# Mutations in a minibinder directed at Pseudomonas glutathione S-transferase

The target is a glutathione S-transferase from Pseudomonas, and the sequence used may represent one domain of the protein. The site is a largely helical surface with many nonpolar side chains, bordered by polar residues and the C-terminal tail.

Target sequence: MPGGLDQRLRALRLIGLGLVACEKSVQIYYERTLRPAHVQFEPWVERVEEQLAAAYSALERELEMQPLKTDGSIAQDGITLAVAWSFTNLVVPEQVEAGRFPRISEFTEYAEGLGVFVDTPIE

Starting binder sequence: MDDDDDDDDDDDEKKEELIKMIVKMWRRAMSLFKKIMKKKKGGGDDNARSTLEAMEQFLIALIASTLFYFFFIN

Structure prediction before any mutation:
Amino acid sequence: MPGGLDQRLRALRLIGLGLVACEKSVQIYYERTLRPAHVQFEPWVERVEEQLAAAYSALERELEMQPLKTDGSIAQDGITLAVAWSFTNLVVPEQVEAGRFPRISEFTEYAEGLGVFVDTPIE
Amino acid sequence: MDDDDDDDDDDDEKKEELIKMIVKMWRRAMSLFKKIMKKKKGGGDDNARSTLEAMEQFLIALIASTLFYFFFIN
Repeated sequence: MPGGLDQRLRALRLIGLGLVACEKSVQIYYERTLRPAHVQFEPWVERVEEQLAAAYSALERELEMQPLKTDGSIAQDGITLAVAWSFTNLVVPEQVEAGRFPRISEFTEYAEGLGVFVDTPIE
Repeated sequence: MDDDDDDDDDDDEKKEELIKMIVKMWRRAMSLFKKIMKKKKGGGDDNARSTLEAMEQFLIALIASTLFYFFFIN
């Protein structure tokens, strides 16, 4: 864990935002894919889409203000961010168009290139 | 005009696939956490246990809410 209290609080914030992004991704996938189109409740879906975009915008801003290290290391906040981003791209890729969150995308590419990630593939 | 004929099988298959993707994502994340805890001197103490427990609680909540949608609302 990071040593300072501020660093721990920041790490927890990144983890929490990443987990919110996962939850919203599941909610959108369920409504768009598993419910018939004519019974989908559009105002609900739009709200969830806004919440997903807000979570990734907050994460992008956090990386802009204080980048995560790309020096061969990774901690729990970086893992959560990379896994969340990959999950959203897997289940609802249309929600995260290329270029909208470039710092998250670049960090995830860094993380996926790490030996620990390469040795831990999605099954 | 595509393929809407497989609603029954398609629906069950999509639900199962979503749960599998969630479980795979979670297992990967947990495996990654364990690996970095070992590298980090990690006597496996308070921080490692707390982080692992929080991630388990989130996975349980995510799976439970997904199953609730599959079996109780739908």

The 74-residue minibinder meets this site with two helices. All structures, and all gains, losses and ties in binding, are computational estimates rather than measurements. Each design carries binder mutations chosen by a script and is compared with the template, the best design up to that point.

## Contacts of the two binder helices

Design 1 combines K35E and F58T. Binder K35 lies against target V116 and hydrogen-bonds to T120 and the D119 backbone, while binder F58 rests on target L19 and C22. If both mutations are made, binding is predicted to be poorer. The variant cannot be placed reliably. An acid near target D119 and the loss of an aromatic ring are both plausible costs.

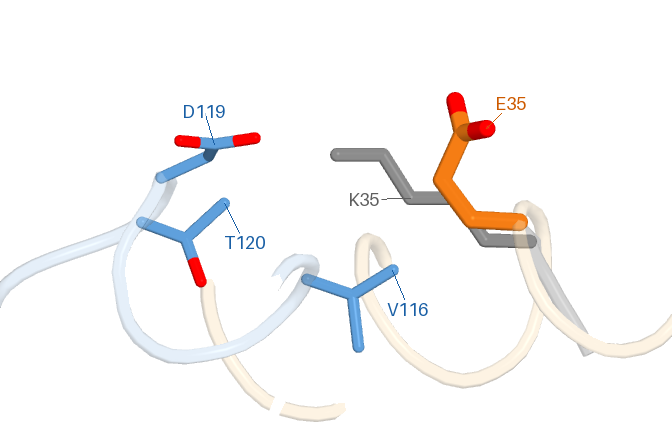
K35E beside target V116, D119 and T120, with the old side chain gray, the new one orange and target residues blue. These views use one predicted model apiece and draw its polar contacts as dashes; the text counts only contacts that most of the models share.

Design 2 carries M25R and Y69H. Binder M25 sits on target C22, V83 and F87, and binder Y69 contacts target Y30, with a backbone hydrogen bond. In the prediction, this variant seems to bind about as strongly as the template, which is retained. The pose changes, however: R25 has no stable partner and H69 meets target I15 and Q76. The tie therefore does not show that the original nonpolar patch accepts arginine.

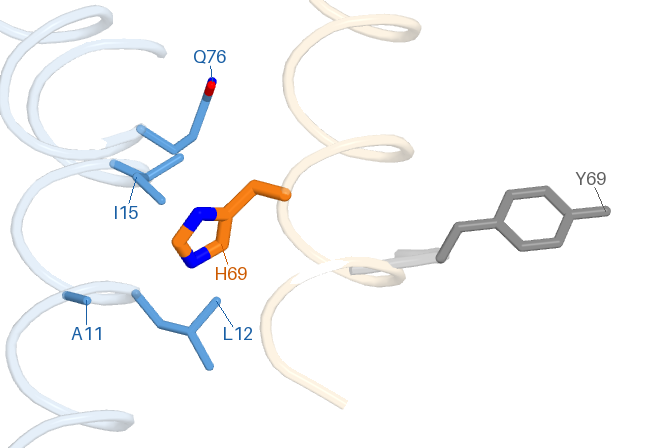
Y69H with target A11, L12, I15 and Q76, the old binder superposed on the new pose.

Design 3 pairs R28N with Y69V, again replacing the tyrosine beside target Y30. Binder R28 forms a salt bridge with target E112, hydrogen-bonds to the F117 and T120 backbones, and lies along T120 and I122. Carrying these mutations, the binder is expected to be no different in strength, and the template stays. This pose also differs, with N28 making no lasting contact and V69 touching target Q76. The alternative arrangement may offset the lost arginine contacts.

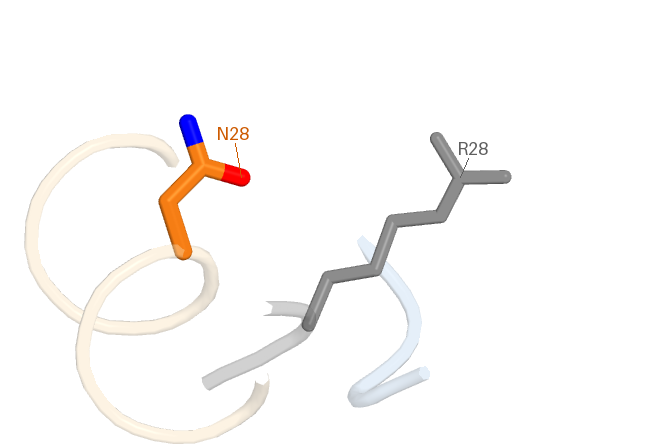
R28N, with the old binder superposed on the new pose and no target residue near enough to draw.

## Helix 1 near target I79 and V116

Design 4 introduces L32I and F33M. Binder L32 contacts target I79, V116, F117 and T120, and binder F33 contacts target Q76 and I79. The modeled complex suggests that the pair tightens binding, and it becomes the template. Both new residues keep their predecessors' partners. Binder W26 gains target L19 and T80 and binder I36 gains V116, while binder K35 leaves V116 and F70 leaves target L34. The reshaped nonpolar side chains may let the helix settle better, but neither mutation can be credited alone.

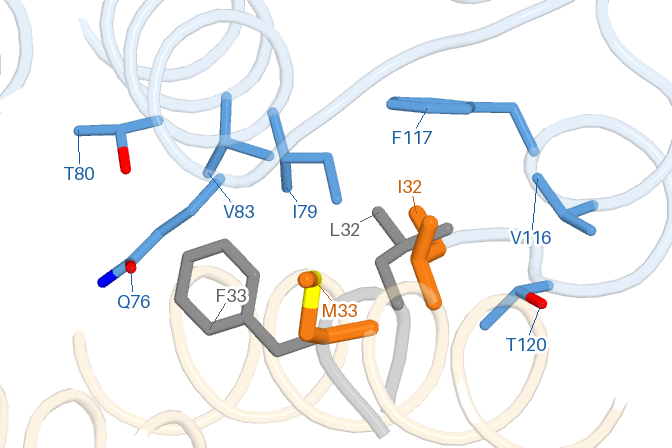
L32I and F33M among target Q76, I79, T80, V83, V116, F117 and T120.

Design 5 combines A29R and K35I. Binder A29 faces target V83, and K35 retains its hydrogen bonds to target D119 and T120. The model suggests that these mutations leave affinity far lower than before. No dependable pose emerges. A long, charged arginine probably fits poorly where a methyl group meets valine, although K35I may also contribute.

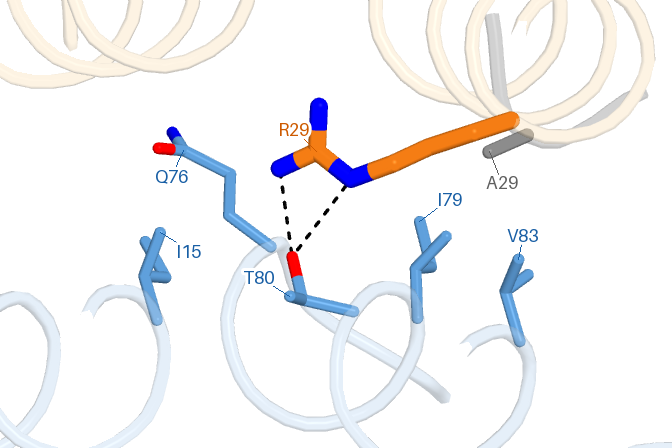
A29R near target I15, Q76, I79, T80 and V83.

Design 6 carries K14R, M33A and K35E. Binder K14 touches target L34, M33 covers target Q76 and I79, and K35 bonds to target D119 and T120. Grafting all three onto the template is predicted to loosen its grip greatly. The placement is again uncertain. Alanine could leave a gap over target I79, and D119 could repel the glutamate, but the effects are not separated.

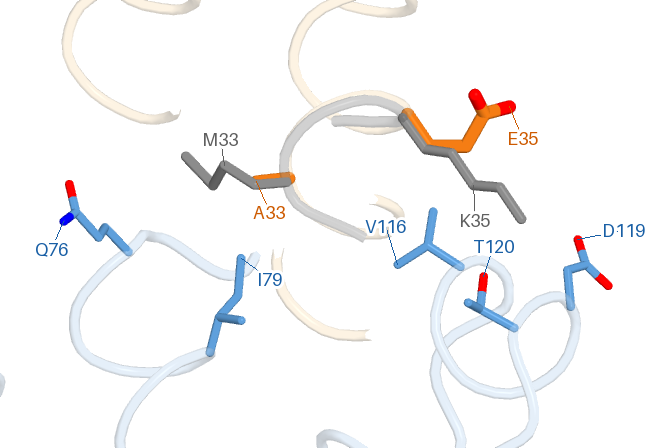
K35E and M33A beside target Q76, I79, V116, D119 and T120.

## The surface around target V26 and F87

Design 7 has the single mutation M21L, at a binder position that contacts target L90 and V91. With this change, binding is predicted to be better, and the design is adopted as the template. L21 keeps target L90 and exchanges V91 for F87. Binder K24 also gains target I122, and binder Y69 gains E31. Leucine is branched and less flexible than methionine, which may suit this nonpolar surface.

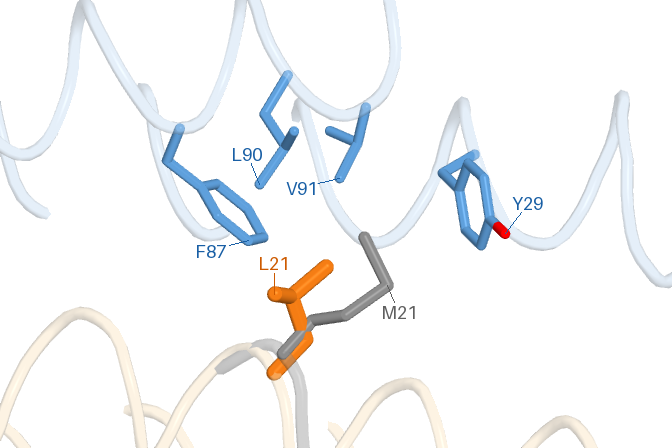
M21L with target Y29, F87, L90 and V91.

Design 8 combines L18Y and N47E. Binder L18 nestles against target V26 and Y29, whereas binder N47 has no regular partner. Computationally, the variant appears to bind far less strongly than the template. Its pose is unresolved. Because only position 18 starts in contact, the bulky tyrosine is the likelier cause.

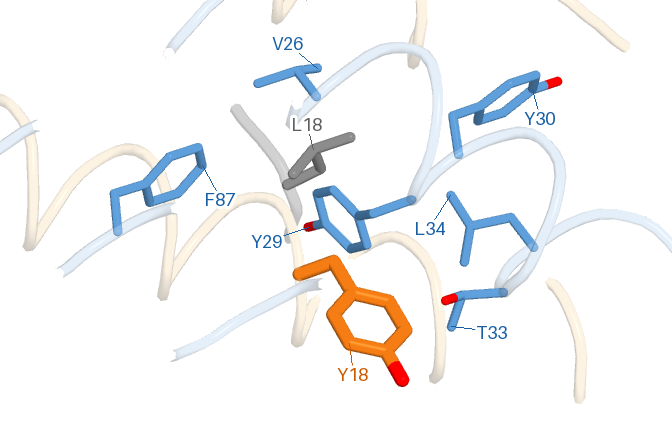
L18Y among target V26, Y29, Y30, T33, L34 and F87.

Design 9 carries L18D, W26Q and T66Y. Binder L18 touches target V26 and Y29, binder W26 spans target L19, C22 and T80, and binder T66 meets target V26. With these mutations, the design is expected to be a much weaker binder. In a changed pose, D18 has no consistent contact, Q26 touches target V83, and Y66 lies on target L12 and I15. Replacing leucine and tryptophan with polar residues probably removes much of the hydrophobic packing.

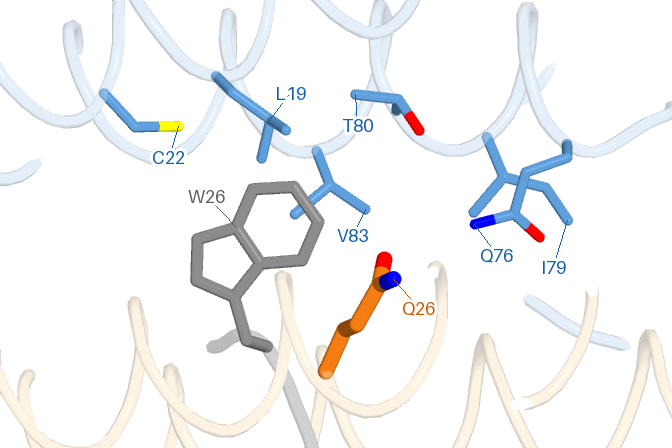
W26Q near target L19, C22, Q76, I79, T80 and V83.

Design 10 makes L18Y alone, replacing the binder leucine against target V26 and Y29. The modeling suggests that this loosens binding sharply. No reliable complex is obtained, so L18Y is sufficient to account for design 8. The space probably accommodates leucine but not a larger, rigid ring bearing a hydroxyl.

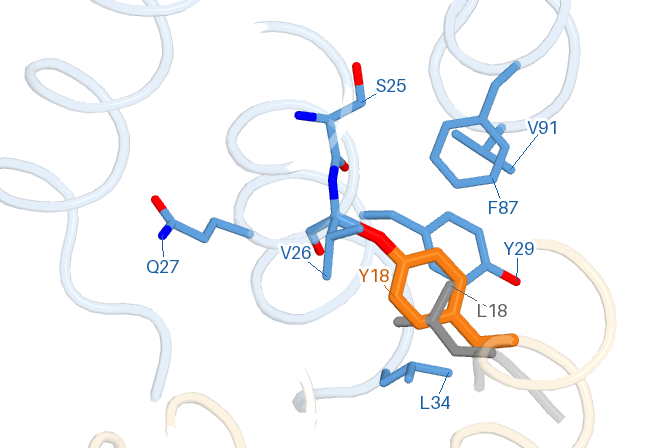
L18Y with target S25, V26, Q27, Y29, L34, F87 and V91.

## Helix 2 at target C22 and E23

Design 11 introduces L62D, where the binder leucine rests on target C22 and E23. The model suggests that this leaves affinity much lower than before. The binder has no well-defined placement. Aspartate gives up nonpolar contact and would bring a negative charge close to target E23, and either could be costly.

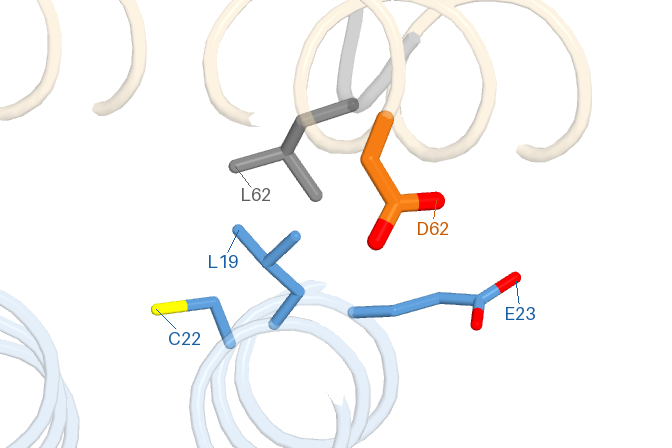
L62D near target L19, C22 and E23, with the variant superposed on the earlier design's pose.

## Helix 1 and the target's C-terminal tail

Design 12 pairs L18Y with K24M. Binder L18 contacts target V26 and Y29, and binder K24 lies along target I122 and E123. Grafting the pair onto the template is predicted to weaken its hold severely. The pose is indeterminate, as with L18Y alone, so little can be learned here about K24M.

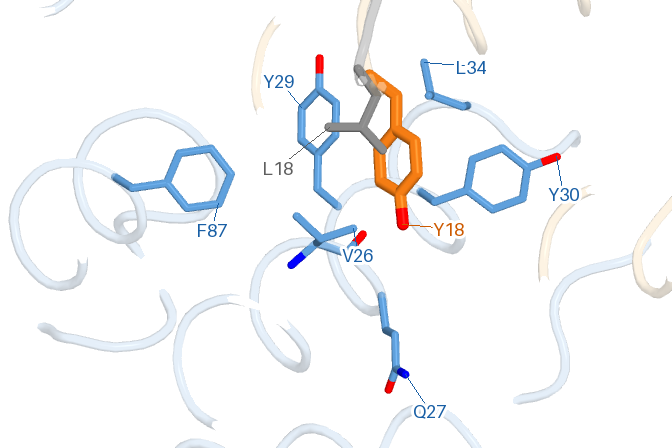
L18Y beside target V26, Q27, Y29, Y30, L34 and F87.

Design 13 combines L21A and I36V. Binder L21 contacts target F87 and L90, and binder I36 contacts target I74 and V116. If both are shortened, predicted binding is far poorer. A21 only grazes target F87, and V36 keeps V116 alone. Binder M25 gains target C22 and K35 regains V116, but binder K24 loses I122 and W26 loses T80. The smaller side chains probably leave the interface underfilled.

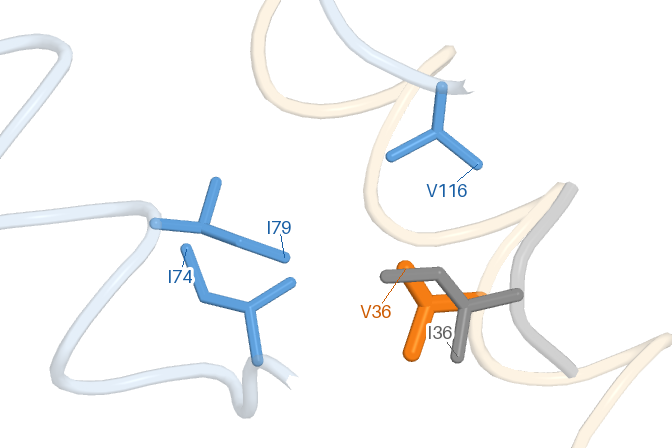
I36V with target I74, I79 and V116.

Design 14 carries R28N, K35Q and T66V. Binder R28 bonds to target E112, F117 and T120, binder K35 to D119 and T120, and binder T66 touches target V26. The variant seems, in the model, to bind less strongly than the template. The pose changes: N28 has no persistent partner, Q35 meets target E123, and V66 meets target I15 and Q76. Both R28N variants thus bind in another pose, suggesting that arginine helps fix the orientation, though neither isolates it.

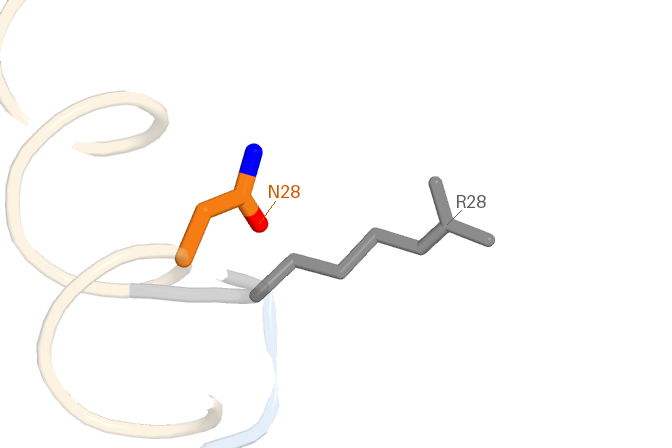
R28N, with the old binder overlaid on the new pose and no target residue within drawing range.

Design 15 makes K24M alone, at the binder lysine beside target I122 and E123. Carrying this mutation, the design is predicted to be a weaker binder. M24 retains only target E123. Binder L18 gains target L34, but L21 loses L90 and I22 loses F87. Lysine may suit this edge by offering a hydrocarbon stem to target I122 and a positive charge near E123, although no salt bridge is seen.

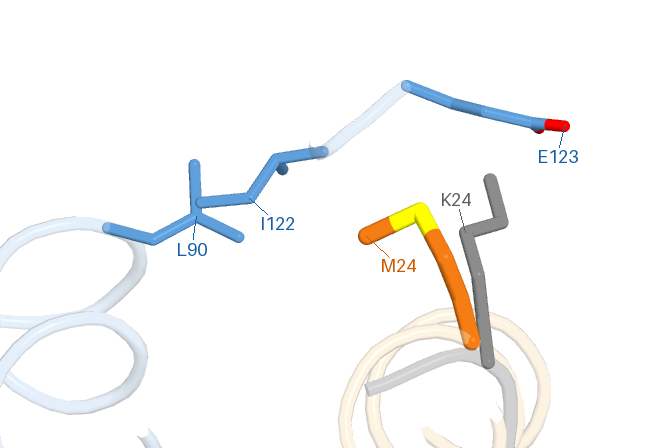
K24M near target L90, I122 and E123.

## The center and edges of the interface

Design 16 combines K14R, M25F and K35L. Binder K14 touches target L34, M25 sits on target V83 and F87, and K35 hydrogen-bonds to target D119 and T120. The modeled complex suggests tighter binding, and this design becomes the template. R14 keeps target L34 and adds a hydrogen bond to the T33 backbone. F25 extends the methionine's contacts to target S86, L90 and I122, while L35 trades the hydrogen bonds for contact with V116. Binder W26 gains target V83 and A84, and K39 gains V116. Fuller nonpolar packing is a plausible explanation, although no mutation is isolated. The lysine's hydrogen bonds appear dispensable in this combination.

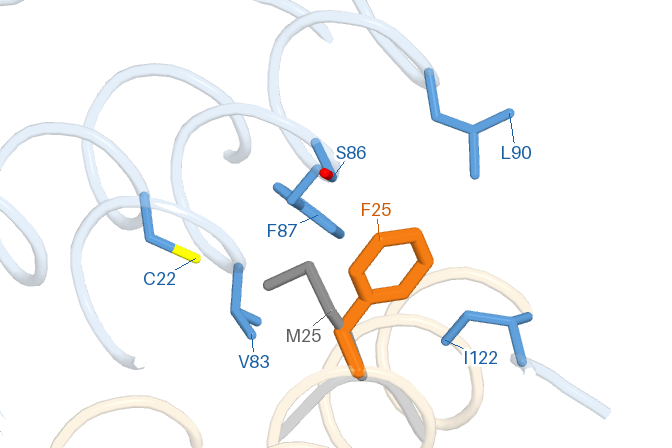
M25F among target C22, V83, S86, F87, L90 and I122.

Design 17 carries K24M, N47E and Y69K. Binder K24 lies on target I122 and E123, and N47 makes no stable contact. Binder Y69 now touches target Q27, Y30, E31 and W44, hydrogen-bonding to the last two. The model suggests that the mutations leave affinity far lower. M24 keeps only target E123, E47 remains unengaged, and K69 keeps only Y30, including a backbone hydrogen bond. Binder K15 loses target Y30, W26 loses A84, and K39 loses V116. Losing the tyrosine's network probably compounds the cost of K24M.

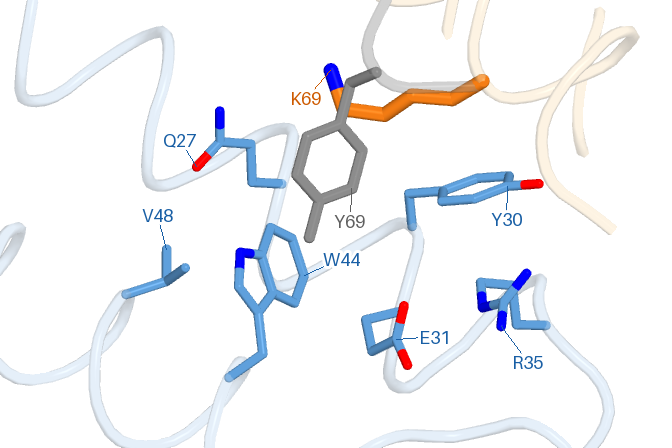
Y69K near target Q27, Y30, E31, R35, W44 and V48.

Design 18 pairs L18Y with F25L. Binder L18 contacts target V26 and Y29, and binder F25 covers target V83, S86, F87, L90 and I122. Grafting these onto the template is expected to loosen its grip greatly. No trustworthy pose results. L18Y alone had the same effect on the previous template, so the contribution of F25L is unknown.

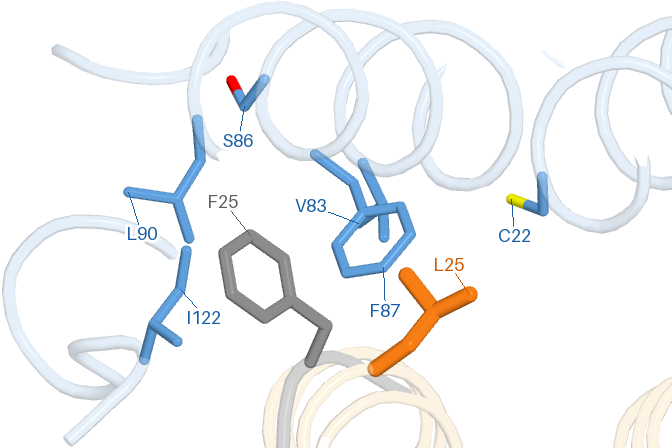
F25L with target C22, V83, S86, F87, L90 and I122.

## Features the predictions favor

Design 16 is the best overall, with a confidently modeled interface and far better predicted binding than the start. It carries K14R, M21L, M25F, L32I, F33M and K35L.

Final binder sequence: MDDDDDDDDDDDERKEELIKLIVKFWRRAMSIMKLIMKKKKGGGDDNARSTLEAMEQFLIALIASTLFYFFFIN

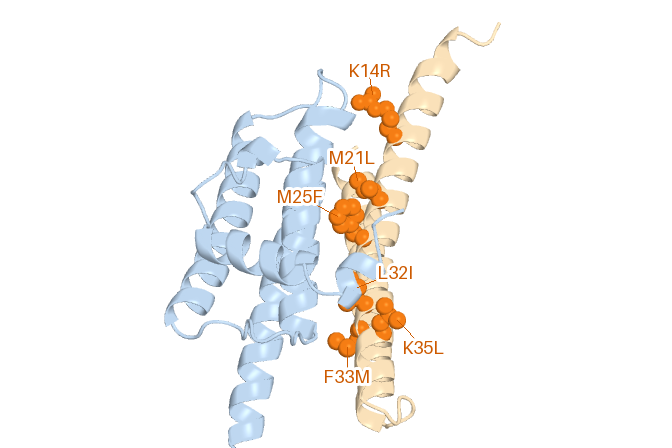
The final complex, with the target pale blue, the binder pale orange and side chains that differ from the start as orange spheres.

The predictions favor a closely fitted nonpolar face on helix 1. Single mutations support leucine at binder position 18, against target V26 and Y29, and at 21, against target F87 and L90. They also support leucine at 62 in helix 2, over target C22 and E23. Evidence from combinations favors aromatic binder residues F25 and W26 around target V83, a small residue at 29, and nonpolar I32, M33, L35 and I36 across target I79 and V116.

At the edges, the favored binder places K24 along the target's tail, R28 toward target E112, R14 at the target T33 backbone, and Y69 between target E31 and W44. Among these, only K24 is tested alone.

The clearest changes to avoid are tyrosine at binder position 18, aspartate at 62 and methionine at 24. With less certainty, the predictions also disfavor glutamate at 35, arginine at 29, and smaller or more polar replacements across the nonpolar face.